The target was the biotin carboxyl carrier protein of acetyl-CoA carboxylase from Bacillota.

Target sequence: MDTAKIKEIISIFESSTLSSMHLEADDMKITLKKEGSAAVSAPLSISVPTPEAAVPVLEQPAQPAAQGDAVRSPLVGTFYAAPGAGAKPYVEVGSTVKEGDILCIIEAMKVMNEIHAPRAGVIKEIRVKDGDMVQFDEELMVIGD

Starting antibody Fv, with the heavy and light chains each numbered sequentially: VH: QVQLQESGPGLVKPSETLSLTCTVSGFSVSSYPLHWVRQAPGKGLEWLGVIYKNGDTNYNTPFTSRLTISVDTSKNQFSLKLSSVTAADTAVYYCAREEAFALDHWGQGTLVTVSS VL: EIVLTQSPDFQSVTPKEKVTITCRASQSVSKWLHWYQQKPDQSPKLLIKHATELQSGIPSRFSGSGSGTDFTLTINSLEAEDAATYYCQQTEDGILTFGQGTKLEIK

Backbone model:
Amino acid sequence: MDTAKIKEIISIFESSTLSSMHLEADDMKITLKKEGSAAVSAPLSISVPTPEAAVPVLEQPAQPAAQGDAVRSPLVGTFYAAPGAGAKPYVEVGSTVKEGDILCIIEAMKVMNEIHAPRAGVIKEIRVKDGDMVQFDEELMVIGD
Amino acid sequence: QVQLQESGPGLVKPSETLSLTCTVSGFSVSSYPLHWVRQAPGKGLEWLGVIYKNGDTNYNTPFTSRLTISVDTSKNQFSLKLSSVTAADTAVYYCAREEAFALDHWGQGTLVTVSS
Amino acid sequence: EIVLTQSPDFQSVTPKEKVTITCRASQSVSKWLHWYQQKPDQSPKLLIKHATELQSGIPSRFSGSGSGTDFTLTINSLEAEDAATYYCQQTEDGILTFGQGTKLEIK
């Protein structure tokens, strides 16, 4: 597995006008799509009108925006709650975490990517299960308090 | 190329400690969960335990008091120690790598006989 | 502890025939069931992971199906080299377990 080549492919896709790309090679399959790839580029933020009246916090009135942050997947891959077979999950609903604690793993291209807590808090919700395929920027869990 | 190779004494006296080393190449011992599995002559496979990337271990219930799995990252090896062995511990011992919750690569196995 | 019971324990089969081996778990293991092949005097080799996913390098005549408690390994058009013992394994639980094995002989 050549991570340098993967980075190059991602860079080419990000700088292109393509909305999706699918590559297959050997024991590797990559699918890239821009519609959900905006976490870093934030095109939804740009497309949101500046007037606050057009973007009220109506859709999730109990949203923990003031007290909870969604932890989002930085890549497309397979979600694992534990470090390996037979292990206890890194976290469960109600777990207290500190900034930097490992929350889960996203496996992409046989590389296990650890997802770390962006802040201290309590896990309020876990929205995915072991083995679920997750998309770029998909909400995995919510940290509150 | 991923490879695992078991090494250690083939004969161990009863009540002593069985000690085996798995030398790996093609990957780092610190990057994957690593397992020990054994197979008594003519019998099926028995899972012994695992060591995870962070050094935590998980052992099969009958072995929790006798089994130690450890890693030496400087030598790219991991090891098994099984104390107070009896004839029932005579088996072929395999080391194996875990990827995506399955044991995707195995060593060739080494026979350990427990006998006076 | 999750007990995996394979059926049959032993099967003698003519080449080119279809072979079916089953694995029943004492409680749900979801998709976390894997199949291994062990030829005489060799180490086990992963065939199928996650109940249905063919491991790289394994011939397409092997397939897996099932989820939960009932799983099947199928060999379509048996080859002589498939003579081996086959094991299922679950990795859902904190204690990992193997089935007792199914020995497959040719002729």

Nothing was measured experimentally; all structures and binding effects are computational predictions.

## Variant 1: light W32Y

Light W32, in CDR-L1, lay against target Y80, D130 and G131. The best guess from the prediction was that light W32Y left binding about unchanged.

The tyrosine kept the contacts with target D130 and G131 and hydrogen-bonded to the G131 backbone, but lost target Y80. The new bond may have offset the smaller ring's lost packing. The starting design remained the parent sequence.

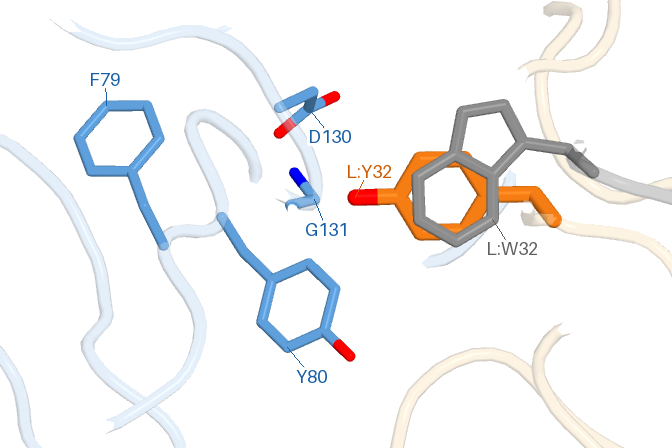
Light W32Y near target F79, Y80, D130 and G131, with the old side chain gray, the new one orange and target residues blue. Throughout, dashed lines are the polar contacts of just the one model drawn; only those that persist from model to model count as bonds in the text.

## Variant 2: heavy F101L and light G94L

Two CDR3 residues became leucine: heavy F101, which rested on target Y80, G84 and A85, and light G94, which grazed target G86. The takeaway for this pair was that predicted binding deteriorated.

The variant could not be placed reliably on the target, so its contacts offered no explanation. Either losing the flat ring or enlarging the glycine could have spoiled the fit. Neither mutation was kept.

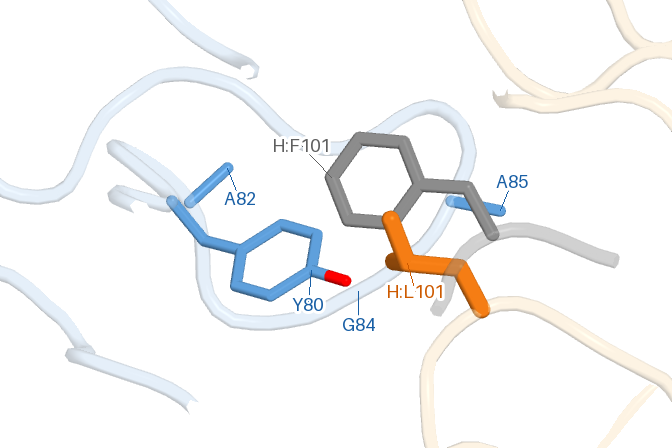
Heavy F101L with target Y80, A82, G84 and A85.

## Variant 3: heavy K53R

Heavy K53, in CDR-H2, formed a salt bridge with target E114. With heavy K53R in place, the variant was expected to roughly match the parent sequence as a binder.

Arginine preserved the charge but not the bridge, and only brushed target P83, Y90, I105 and M112. Perhaps those contacts compensated, or the bridge contributed little. Lysine stayed.

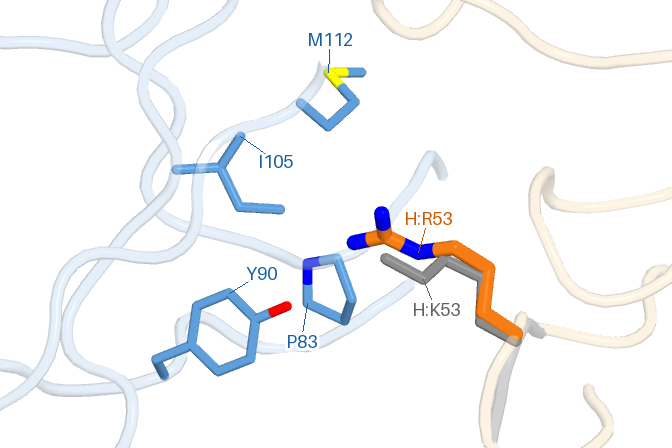
Heavy K53R with target P83, Y90, I105 and M112, the old binder overlaid on the new pose.

## Variant 4: heavy P33Y and light L96M

Heavy P33, in CDR-H1, lightly touched target P83 and G84, while light L96, in CDR-L3, packed against target A85. The prediction suggested that heavy P33Y and light L96M together weakened binding.

No dependable arrangement of the complex emerged. A bulky tyrosine may have crowded the target loop, or flexible methionine may have held it less well. Both mutations were dropped.

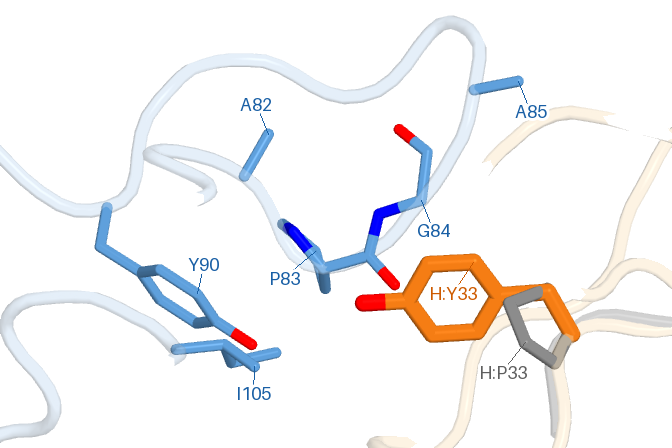
Heavy P33Y overlaid on the earlier pose, with target A82, P83, G84, A85, Y90 and I105.

## Variant 5: heavy Y52W and light G94T

Heavy Y52, in CDR-H2, packed against target G84, A85 and A87 and hydrogen-bonded to the backbones of the latter two. Light G94 just reached target G86. When they became tryptophan and threonine, respectively, predicted binding held about steady.

The tryptophan lay on target G86 and A87, keeping the bond to A85 but not to A87. The threonine packed against target G86, and heavy K53 lost its bridge to target E114. Gains and losses may have cancelled, and the parent sequence was retained.

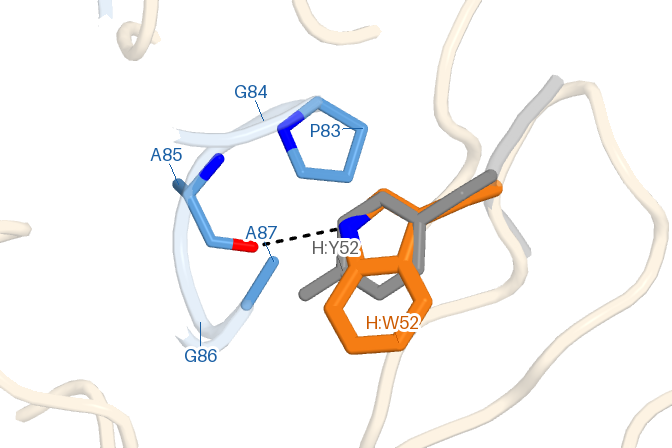
Heavy Y52W with target P83, G84, A85, G86 and A87.

## Variant 6: heavy E99R and heavy A100G

In CDR-H3, heavy E99 had marginal contact with target K110, as heavy A100 did with target Y80, E107 and M112. With E99R and A100G together, the variant was predicted to outperform the parent sequence.

The arginine formed a salt bridge with target E107 and packed against target K110 and M112, despite the lysine's like charge. Light K49, a framework residue, also gained a bridge to target E107, while the glycine kept alanine's faint contacts. Positive charge probably suited this glutamate, although the pair alone could not show how to divide the credit. This variant became the parent sequence.

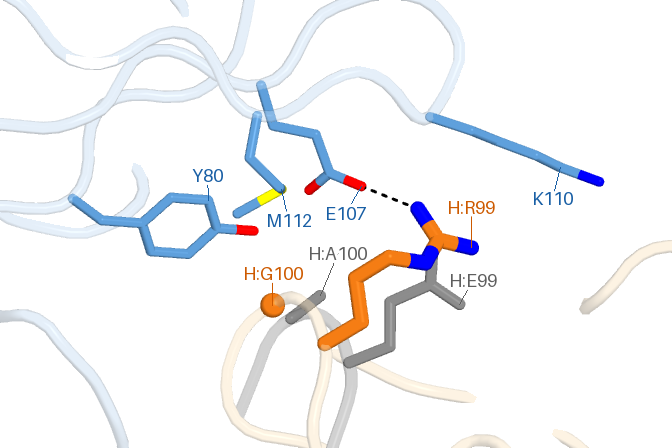
Heavy E99R and A100G with target Y80, E107, K110 and M112.

## Variant 7: heavy G100A

Heavy G100A restored alanine where glycine skimmed target Y80, E107 and M112, leaving heavy R99 in place. The computed estimate was that this reversal weakened binding.

Alanine made the same slight contacts, so these did not explain the loss. The comparison did show that glycine mattered beside heavy R99, possibly by allowing a backbone shape that positioned the arginine. Glycine was kept.

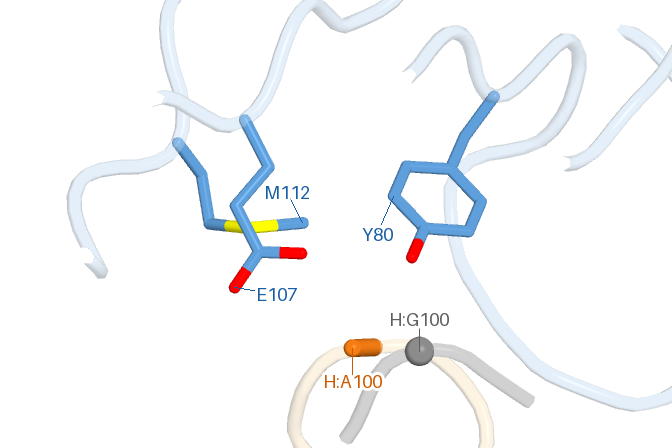
Heavy G100A with target Y80, E107 and M112.

## Variant 8: heavy S31N and heavy E98I

Heavy S31, in CDR-H1, had no consistent target contact. Heavy E98, in CDR-H3, lay against target G84 and A85 and hydrogen-bonded to the A85 backbone. The upshot of S31N with E98I was that predicted binding deteriorated sharply.

The modelled complex was too uncertain to read. An isoleucine side chain cannot accept a hydrogen bond, making E98I the likelier cause, though it was not tested alone. The pair was discarded.

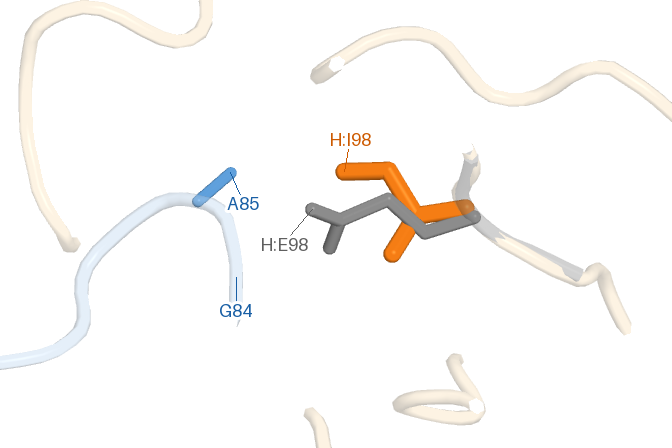
Heavy E98I overlaid on the earlier pose, with target G84 and A85.

## Variant 9: light T91D and light G94S

In CDR-L3, light T91 packed against target A85, and light G94 grazed target G86. Once T91D and G94S were introduced, the parent sequence was predicted to be the better binder by far.

No trustworthy binding geometry was found. Burying a charged aspartate against the methyl group of target A85 would plausibly be costly, but the serine could also have contributed. Neither was carried forward.

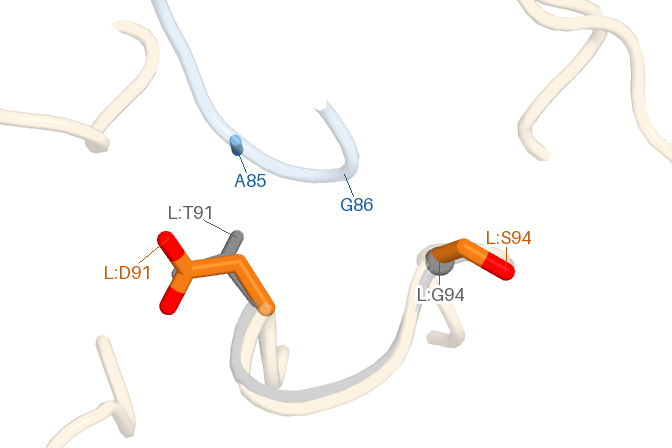
Light T91D and G94S overlaid on the earlier pose, with target A85 and G86.

## Variant 10: heavy Y52N

Heavy Y52N replaced the tyrosine that covered target G84, A85 and A87 and bonded to that loop's backbone. The prediction pointed to weaker binding.

Asparagine only brushed target P83, G84 and A87, without the hydrogen bonds, and light L96 lost its packing against target A85. Since tryptophan had been tolerated in variant 5, the position probably needed the reach and surface of a large aromatic residue. Tyrosine stayed.

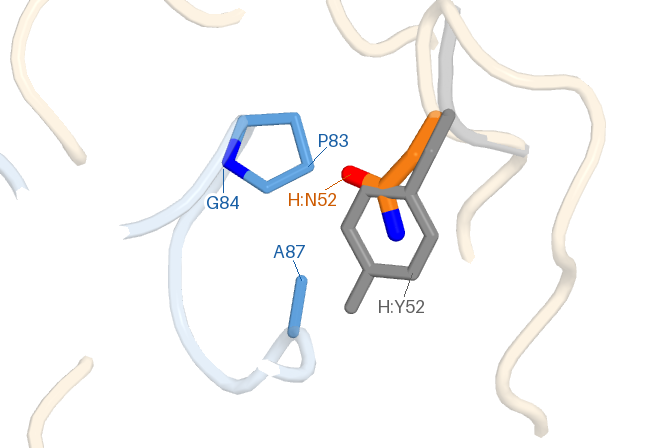
Heavy Y52N with target P83, G84 and A87, the old binder overlaid on the new pose.

## Variant 11: heavy G100I and light S56Q

Heavy G100 sat at the edge of target Y80, E107 and M112, and light S56, in CDR-L2, just reached target K110. For heavy G100I with light S56Q, the conclusion was that computed binding declined.

Isoleucine packed against target Y80 and E107, whereas glutamine found no lasting partner. Heavy R99 no longer had the charge of target K110 close by, but light K31 lost its packing and backbone hydrogen bond with target G131. Added bulk may have shifted the interface, consistent with the earlier preference for glycine, although the glutamine's share was unknown. Both were rejected.

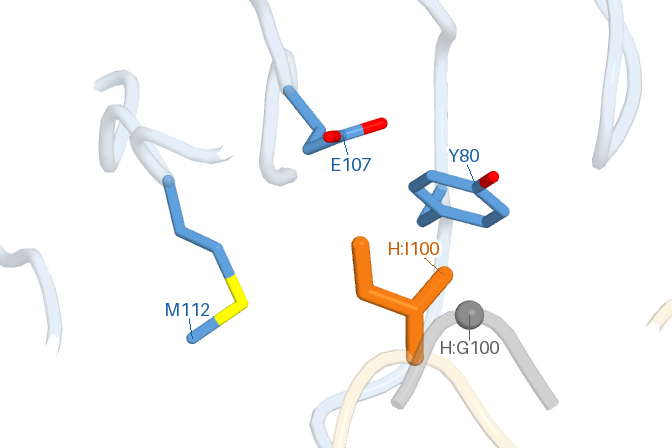
Heavy G100I with target Y80, E107 and M112.

## Variant 12: heavy S31N and light G94T

Heavy S31 lacked a stable target partner, and light G94 made only glancing contact with target G86. With heavy S31N and light G94T, the variant was expected to bind better than the parent sequence.

The contacts were essentially unchanged and did not explain the gain. Each mutation had appeared earlier with a different partner and been set aside, which illustrates how little a paired result says about either member. Both entered the parent sequence.

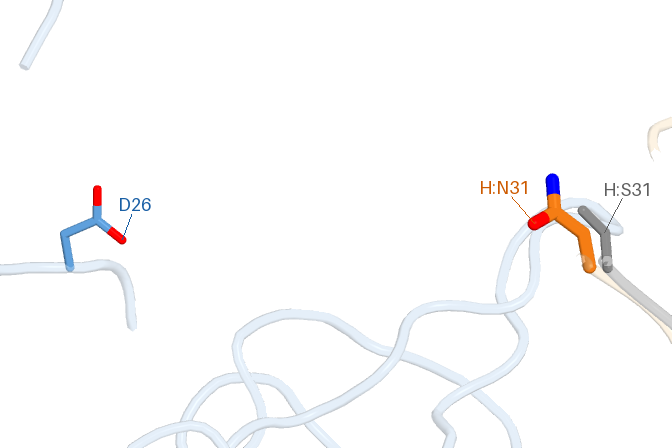
Heavy S31N with target D26.

## Variant 13: heavy K53N and heavy F101M

Heavy K53 bridged to target E114, and heavy F101 rested on target Y80, G84 and A85. The modelling suggested that K53N with F101M weakened binding.

Asparagine gave up the bridge and merely skirted target P83, Y90 and E114, while methionine kept phenylalanine's partners. Heavy N58 gained a hydrogen bond to the target G86 backbone, but light H50 lost its packing against target Y80. Removing the positive charge, which K53R had preserved, may have mattered, as may the lost packing. The parent sequence stood.

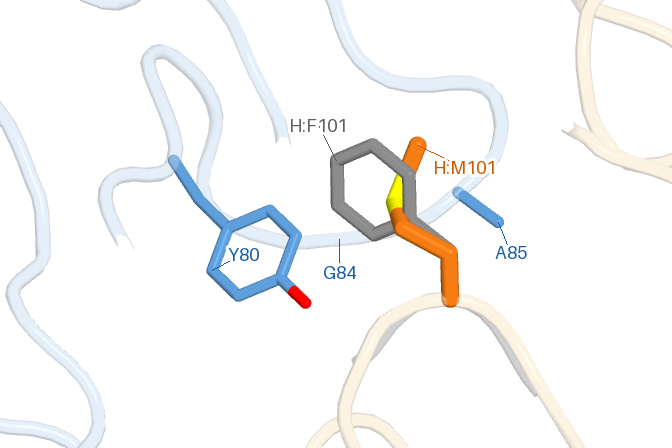
Heavy F101M with target Y80, G84 and A85, the old binder overlaid on the new pose.

## Variant 14: heavy F101Q

Heavy F101Q put a polar amide in place of the ring lying against target Y80, G84 and A85. The takeaway was that predicted binding improved.

Glutamine packed only against target A85. However, light H50 gained a hydrogen bond to target Y80, and heavy N31 now packed against target E24. A polar neighbour may have favored that bond in a way that phenylalanine, leucine and methionine did not. The mutation was kept.

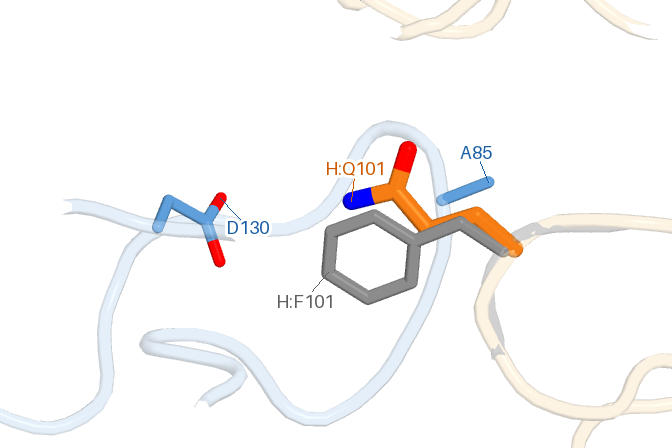
Heavy F101Q with target A85 and D130, the old binder overlaid on the new pose.

## The resulting design

Variant 14 was the best overall and was predicted to bind far better than the starting design. It carried heavy S31N, E99R, A100G and F101Q and light G94T, and its interface was modelled with confidence.

Final sequence: VH: QVQLQESGPGLVKPSETLSLTCTVSGFSVSNYPLHWVRQAPGKGLEWLGVIYKNGDTNYNTPFTSRLTISVDTSKNQFSLKLSSVTAADTAVYYCARERGQALDHWGQGTLVTVSS VL: EIVLTQSPDFQSVTPKEKVTITCRASQSVSKWLHWYQQKPDQSPKLLIKHATELQSGIPSRFSGSGSGTDFTLTINSLEAEDAATYYCQQTEDTILTFGQGTKLEIK

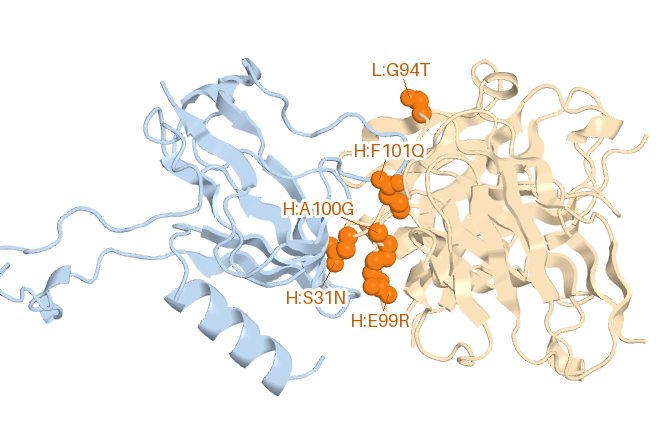
The whole final complex, with the target pale blue, the binder pale orange and side chains that differ from the start as orange spheres.

The predictions favored a close fit around the target loop from G84 to A87. That meant a large aromatic at heavy 52, backbone hydrogen bonds from heavy Y52, N58 and E98, and uncharged packing against target A85 from light T91, light L96 and heavy Q101. At heavy 101, glutamine was preferred to phenylalanine, with light W32 and H50 holding target Y80 and light K31 holding target G131.

They also favored positive side chains facing the target's acids: heavy R99 and light K49 at target E107, and heavy K53 at target E24 and E114. Heavy R97, F27, S28 and Y32 engaged target D26 in the final model, though none was varied. Glycine was preferred at heavy 100, and heavy N31 with light T94 helped as a pair.

The clearest changes to avoid were shrinking heavy Y52 to asparagine and adding a side chain at heavy 100. Paired mutations gave less certain warnings against a hydrophobic residue at heavy 98 and an acid at light 91, which accompanied the largest predicted losses, and against bulk at heavy 33 or loss of charge at heavy 53.